The starting design was an 84-residue helical minibinder, modelled against a protein-tyrosine-phosphatase from Halomonadaceae. All structures and binding effects here were computed, and only experiments could confirm them.

Target sequence: MFDSILVVCSGNLCRSPVATALLQVRLPGRVIRSAGLSANLQEGLGVASTARELAEADGLNVQHHRSRSLRREWLENVDLVLVMTESQRLAIGDMAPEATGRTFLFGRWLEGGGPQGVEIPDPYRKSRESYIHVHRLLVNAADEWQRKITL

Starting binder sequence: SEERERLKREVKKVVENVDSMSEEEVKEFMKNFISQVFFDPSNLIEHMSKLKKKTLIEILKLYLEKGHFPSDDELDEIVEEYDN

Folding the sequences together gives this model.
Amino acid sequence: MFDSILVVCSGNLCRSPVATALLQVRLPGRVIRSAGLSANLQEGLGVASTARELAEADGLNVQHHRSRSLRREWLENVDLVLVMTESQRLAIGDMAPEATGRTFLFGRWLEGGGPQGVEIPDPYRKSRESYIHVHRLLVNAADEWQRKITL
Amino acid sequence: SEERERLKREVKKVVENVDSMSEEEVKEFMKNFISQVFFDPSNLIEHMSKLKKKTLIEILKLYLEKGHFPSDDELDEIVEEYDN
């Protein structure tokens, strides 16, 4: 169940590649990929250095990641679309209304959020402490998705 | 793409005419340019609003040279070198 998963954030540099790596470790045998809503002029870049350092310290391998823009056709054949914020969820629905019922926040199962779950803030151009906070949210969210999918 | 080439032409014009532009004009250009590139650009816009005109121009020059918006490391290097 949920054999193909697409993880989306804005730039595909700080959140979605790390989230993807976390899910790949937790859900082996599934096709898990990432993309960015606004990566048009930032394609081909590696994970942002602070996010990469934290991911590597957590035993994740993100060295081959290259950022890419989300294409609408990628939404047609995935079982699950995971986004970081409510505005991104709404943007997916505007782009591909048929995907709305399978689009959720990555923080869906975390406590303390609104009806759609906890938003995962953008750490880009913020402090290292912001990146650490985001990394913890991603780890906890990935753990919860693993539990929900493998029940 | 046609949109990418249009953006490059706009950036090139700003770089070529920087001496006739105020810092506020360059900041407004940067804000609008970033808004066309990023879905949720508030962090980047806030950061760019604190930079000097000469630093913003070096960022735009690197964009023209590389063909993509600078990486996090490239931005840090430019800010360290030029925003003093």

Binder residues R4, F33, V37 and Y63 surrounded target L41, whose backbone hydrogen-bonded to that of binder F69. In a binder loop, F38 rested on target Q42, and F39 lay against target L37, S87, Q88 and A91. Binder N43 hydrogen-bonded to the target backbone at D122 and Y124. Binder H47, D72, L75 and D76 gathered around target R125, both aspartates forming salt bridges. Each round was compared with the working design, the best sequence up to that point.

## Round 1: positions 69 and 72

The model suggested that F to H at position 69 with D to H at position 72 lowered affinity. The variant could not be placed reliably. A mostly neutral histidine would forfeit the salt bridge from D72 to target R125, though either mutation could have contributed. Neither was kept.

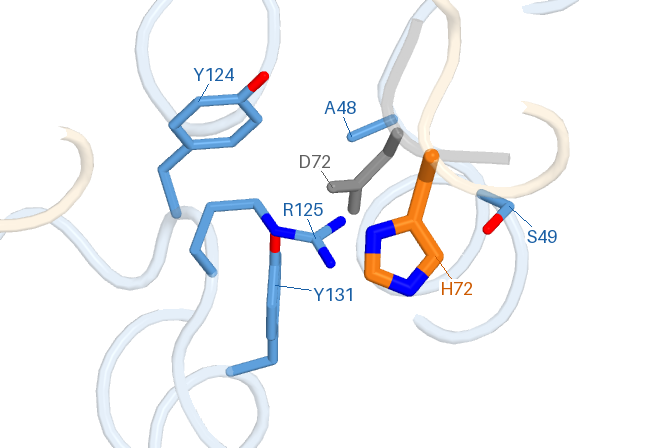
D to H at position 72, overlaid on the earlier pose, with the old side chain gray, the new one orange and target A48, Y124 and R125 blue. These views use one predicted model apiece and draw its polar contacts as dashes; the text counts only contacts that most of the models share.

## Round 2: positions 40 and 69

According to the prediction, D to E at position 40 with F to L at position 69 made the binder better at holding the target. Loop residue D40 had lacked a steady partner, whereas E40 hydrogen-bonded to target T85 and Q88, probably thanks to its longer reach. L69 kept the backbone bond to target L41 but left Q42, and binder H47 lost its hydrogen bond to target R125. Both mutations were carried forward, their separate contributions unknown.

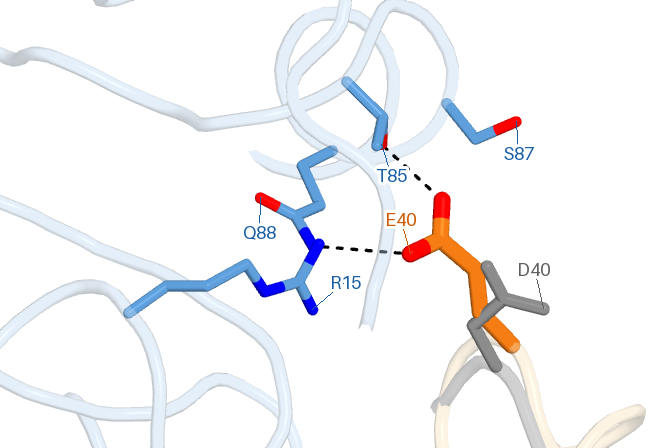
D to E at position 40, with target R15, T85, S87 and Q88.

## Round 3: positions 38 and 39

With F to Y at both positions 38 and 39, predicted binding suffered. The new hydroxyls hydrogen-bonded to target Q42 and the backbone of S87. Binder E40, however, lost its bond to target T85 and gained a salt bridge to R15 near the negatively charged D122. The added bonds may not have repaid that repulsion or the cost of shedding water. Both phenylalanines stayed.

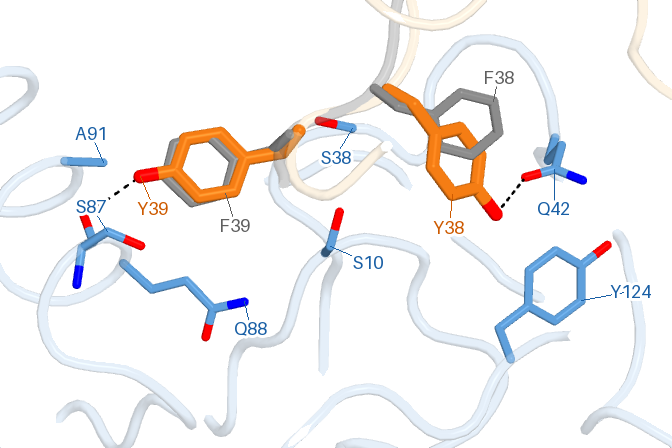
F to Y at positions 38 and 39, with target Q42, S87 and Q88.

## Round 4: position 38

With F to W at position 38, the binder was expected to bind less tightly. F38 had rested on target Q42, and the larger indole may not have fitted there, but no dependable structure emerged to show it. The mutation was dropped.

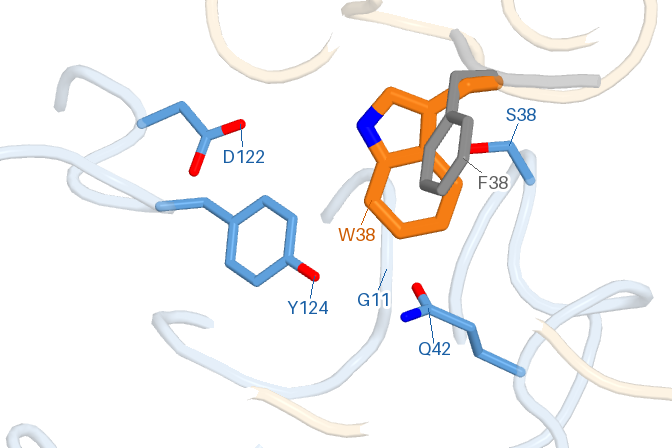
F to W at position 38, with target S38, Q42 and Y124.

## Round 5: positions 40 and 43

E to D at position 40 with N to S at position 43 was computed to be strongly unfavorable. The binding geometry was uncertain. Both side chains became shorter, plausibly putting target T85 and Q88 beyond position 40, and the target backbone at D122 and Y124 beyond position 43. The working design stood.

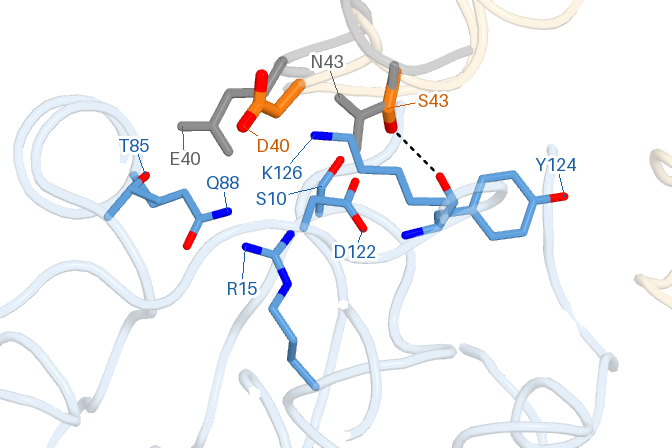
E to D at position 40 and N to S at position 43, with target T85, Q88, D122 and Y124.

## Round 6: positions 46 and 69

With E to F at position 46 and L to Y at position 69, the modelled complex seemed more loosely bound. E46, in helix 3, had only grazed target K126, and L69 had bonded to target L41 through its backbone. Without a trustworthy placement, the contacts could not explain the loss. Both mutations were discarded.

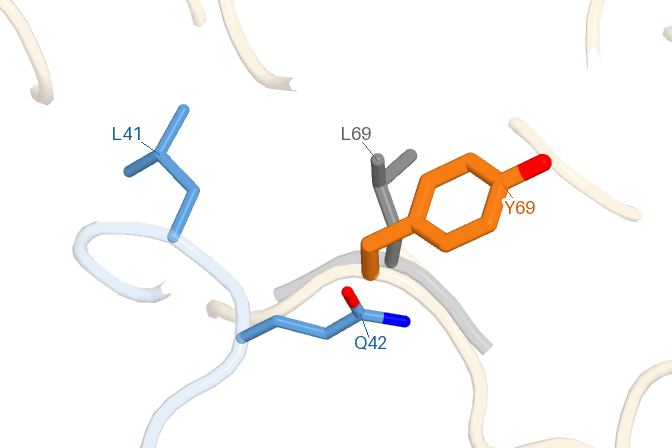
L to Y at position 69, with target L41 and Q42.

## Round 7: positions 39 and 75

The model suggested that F to I at position 39 with L to D at position 75 left affinity far lower. No clear arrangement emerged. Isoleucine probably could not cover target L37, S87, Q88 and A91 as the ring had, while aspartate removed the nonpolar surface that had lain against target R125. Neither went forward.

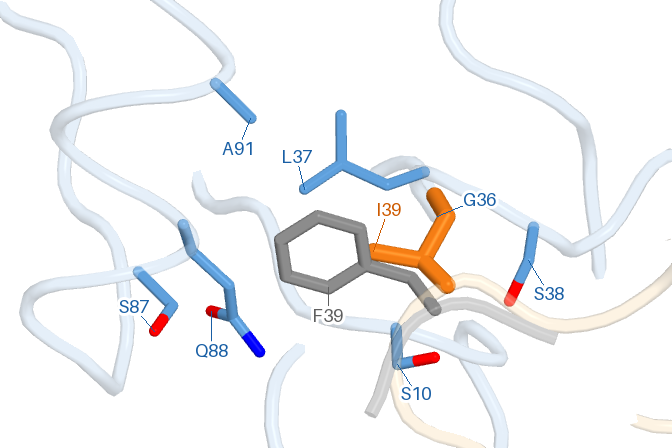
F to I at position 39, overlaid on the earlier pose, with target L37, S87, Q88 and A91.

## Round 8: positions 40 and 72

According to the prediction, E to Y at position 40 with D to E at position 72 made the binder much worse at holding the target. Its placement was unresolved. Tyrosine may have crowded target T85 and Q88, and glutamate, though still negative, may have been too long to sit among target A48, Y124 and R125. E40 and D72 remained.

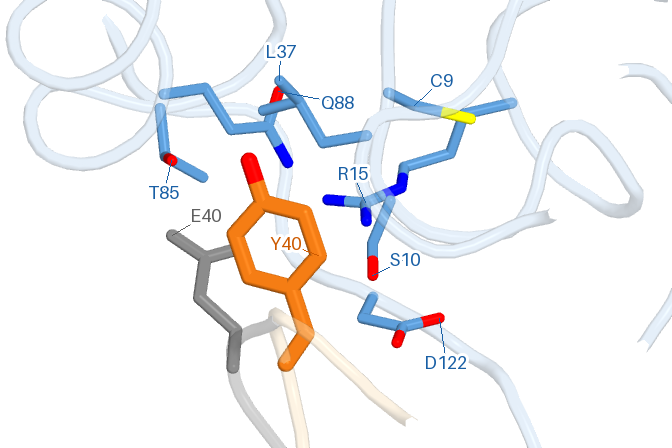
E to Y at position 40, overlaid on the earlier pose, with target R15, T85 and Q88.

## Round 9: positions 69 and 75

After L to E at position 69 and L to R at position 75, predicted binding suffered badly. The new contacts could not be read reliably. L75 had touched target R125, so arginine there could have set two positive charges together, while E69 added charge beside the nonpolar target L41. Both leucines stayed.

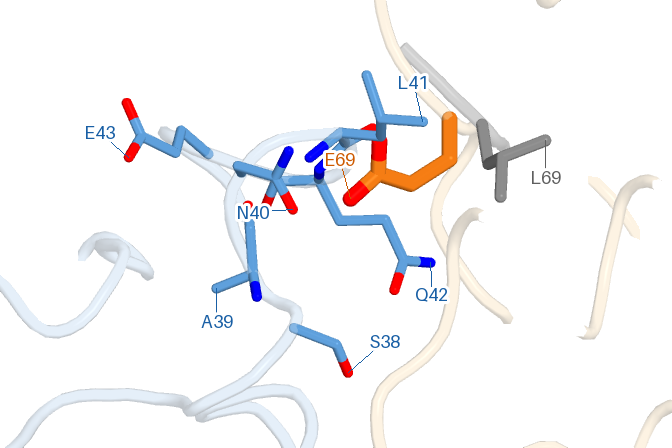
L to E at position 69, overlaid on the earlier pose, with target L41, Q42 and E43.

## Round 10: position 76

With D to W at position 76, the binder was expected to bind far less tightly. The model found no convincing placement. Tryptophan could not keep the salt bridge from helix 5 to target R125, and its bulk may have disturbed the neighboring contacts. It was set aside.

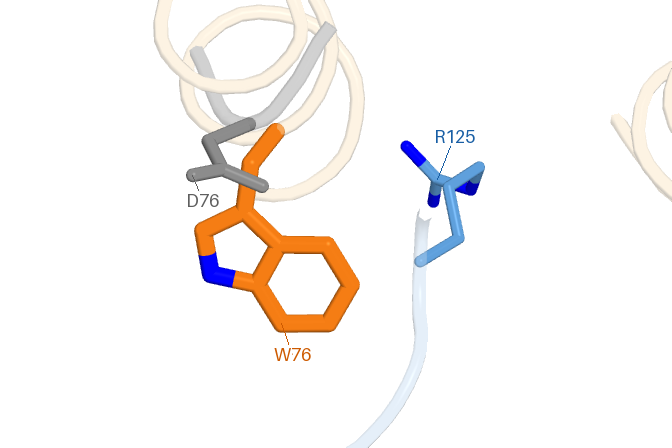
D to W at position 76, with target R125.

## Round 11: positions 68 and 69

H to R at position 68 with L to G at position 69 was computed to be strongly favorable. Position 68 still touched target L45, and position 69 still bonded to the backbone of target L41. Binder D72 gained a hydrogen bond to the backbone of target S49, while binder D73 and L44 lost contacts with target S49 and Y124, respectively. These shifts hardly explained so large a gain, though glycine may have let the loop bend with less strain. Both mutations entered the working design.

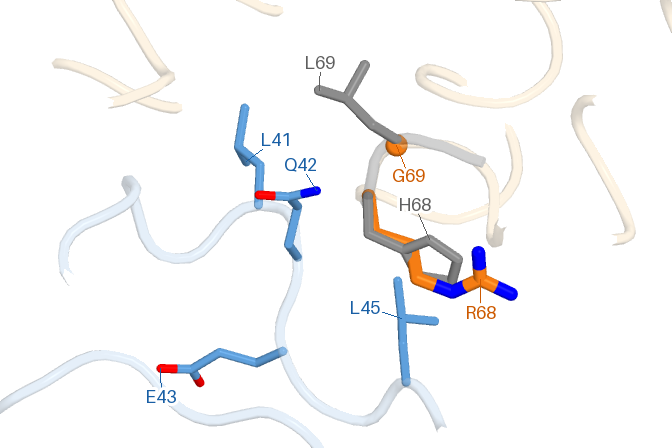
H to R at position 68 and L to G at position 69, with target L41, Q42, E43 and L45.

## Round 12: positions 40 and 72

With E to S at position 40 and D to L at position 72, the modelled complex seemed far more loosely bound. Its geometry was unreliable. Serine was probably too short to reach target T85 and Q88, and leucine's side chain could neither hydrogen-bond to target S49 nor pair with the charge of R125. Neither was kept.

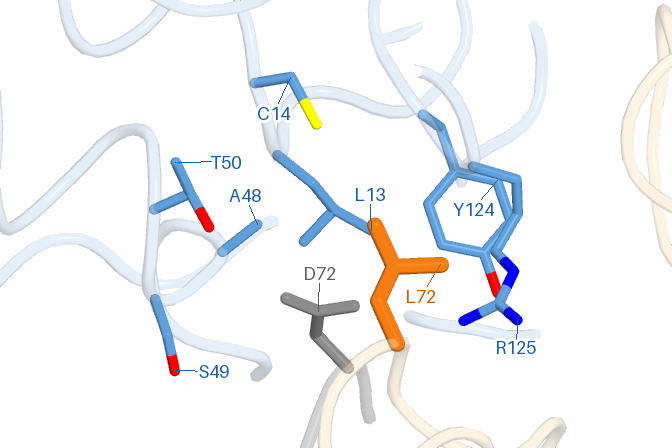
D to L at position 72, with target A48, S49, Y124 and R125.

## Round 13: positions 38 and 68

The model suggested that F to D at position 38 with R to P at position 68 cut affinity sharply. The variant had no well-defined position on the target. Aspartate removed the ring that had met target Q42, and proline may have distorted the binder loop beside target L45. The working design was unchanged.

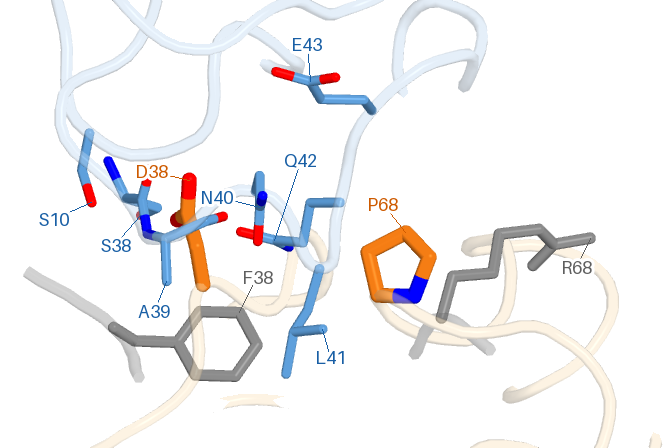
F to D at position 38 and R to P at position 68, overlaid on the earlier pose, with target L41, Q42 and E43.

## Round 14: position 8

According to the prediction, K to L at position 8 made the binder better at holding the target. K8, in helix 1, had made no lasting contact, whereas L8 settled against target L41, probably extending the hydrophobic cover around it. Binder L7 also reached target L41, and binder S1 replaced R4 as a hydrogen-bond partner of target N40. Bonds from binder F39 to target S10 and binder E40 to target T85 were lost. L8 was carried forward.

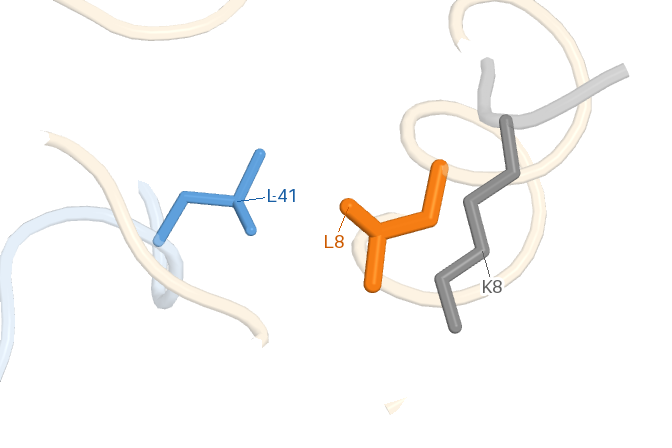
K to L at position 8, with target L41.

## Round 15: position 69

With G to M at position 69, predicted binding suffered. The backbone bond to target L41 survived and binder D72 gained contact with target Y124, but binder S1, R4 and L7 lost contacts at target N40 and L41. Methionine added no contact of its own, and may have restricted a loop shape that glycine allowed. G69 stayed.

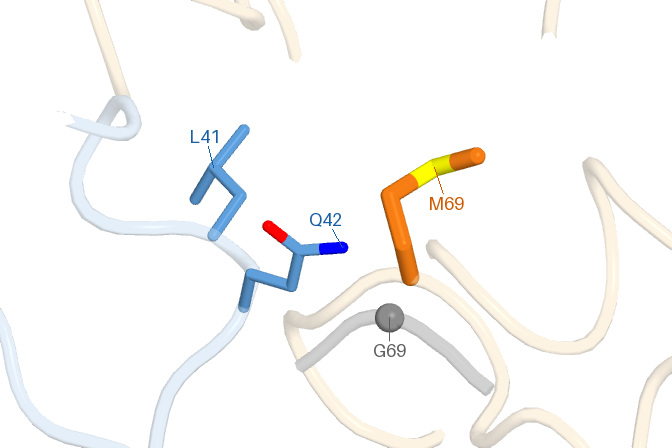
G to M at position 69, with target L41 and Q42.

## Round 16: positions 69 and 70

With G to M at position 69 and P to V at position 70, the binder was expected to bind much less tightly. M69 kept its backbone bond and now touched target Q42, while the same contacts vanished as in round 15. P70 had brushed target L45, and V70 only skimmed target Q42. The drop exceeded that for methionine alone, suggesting that proline helped shape the loop. Both mutations were dropped.

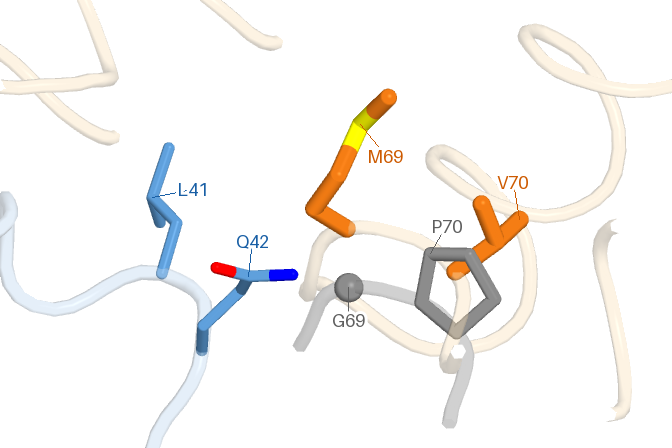
G to M at position 69 and P to V at position 70, with target L41 and Q42.

## Round 17: position 43

N to V at position 43 was computed to be strongly unfavorable. Valine still lay against target K126 but could not make asparagine's hydrogen bonds to the target backbone at D122 and Y124. That loss probably dominated, despite new bonds from binder E40 to target T85 and S87. N43 was retained.

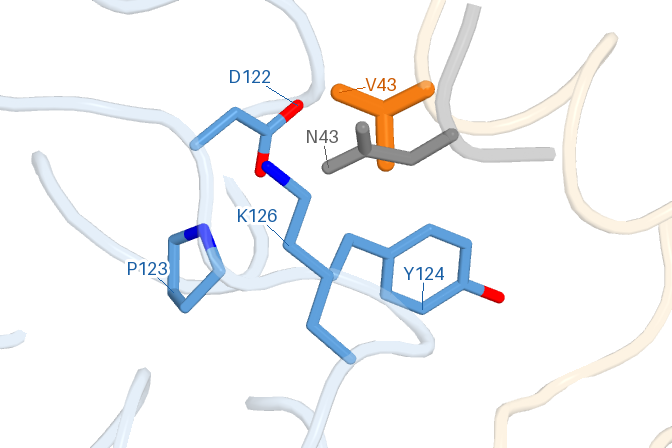
N to V at position 43, with target D122, P123, Y124 and K126.

## Round 18: position 63

With Y to I at position 63, the modelled complex seemed about as tightly bound. Y63, in helix 4, had touched target L41, whereas I63 found no steady partner. Binder S1 and R4 lost contacts too, and binder D72 gained one with target Y124. The remaining cover on target L41 was presumably enough. Y63 stayed.

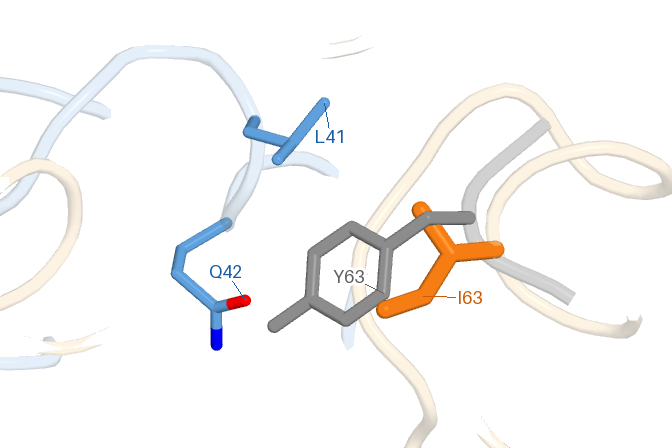
Y to I at position 63, with target L41 and Q42.

## Round 19: position 76

The model suggested that D to N at position 76 left affinity about where it was. A hydrogen bond replaced the salt bridge to target R125. Together with round 10, this implied that a small polar side chain mattered more here than charge. D76 was retained.

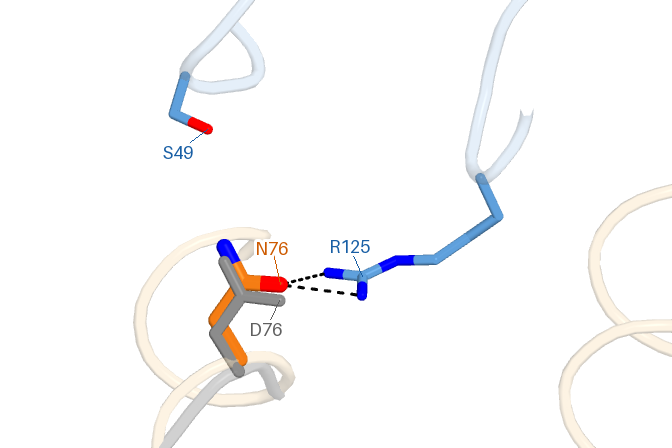
D to N at position 76, with target S49 and R125.

## What the predictions favored

The best design was that of round 14, predicted to bind far better than the start. It carried K to L at position 8, D to E at position 40, H to R at position 68 and F to G at position 69.

Final binder sequence: SEERERLLREVKKVVENVDSMSEEEVKEFMKNFISQVFFEPSNLIEHMSKLKKKTLIEILKLYLEKGRGPSDDELDEIVEEYDN

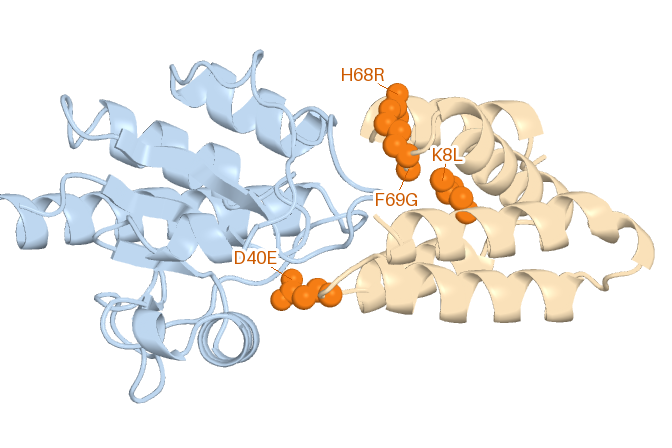
The final complex, with the target pale blue, the binder pale orange and side chains that differ from the start as orange spheres.

The predictions favored hydrophobic cover for target L41 from binder L7, L8, F33 and V37, while binder Y63 could give way to isoleucine. They preferred the binder loop R68, G69 and P70, in which glycine bonded to the target backbone without needing a side chain. Phenylalanine fared best at binder positions 38 and 39, against target Q42 and the patch formed by L37, S87, Q88 and A91.

Among the binder's polar residues, the clearest predicted need was for the hydrogen bonds from N43 to the target backbone. The model also favored glutamate at position 40, reaching target R15 and Q88, and a cradle for target R125 made of binder D72, L75 and either aspartate or asparagine at 76. Positions 39, 40, 68, 72 and 75 were only mutated alongside others, so their preferences were less certain.

The predictions argued against tryptophan at 38 or 76, valine at 43 and methionine at 69, and more tentatively against changing the length or charge of the acids at 40 and 72.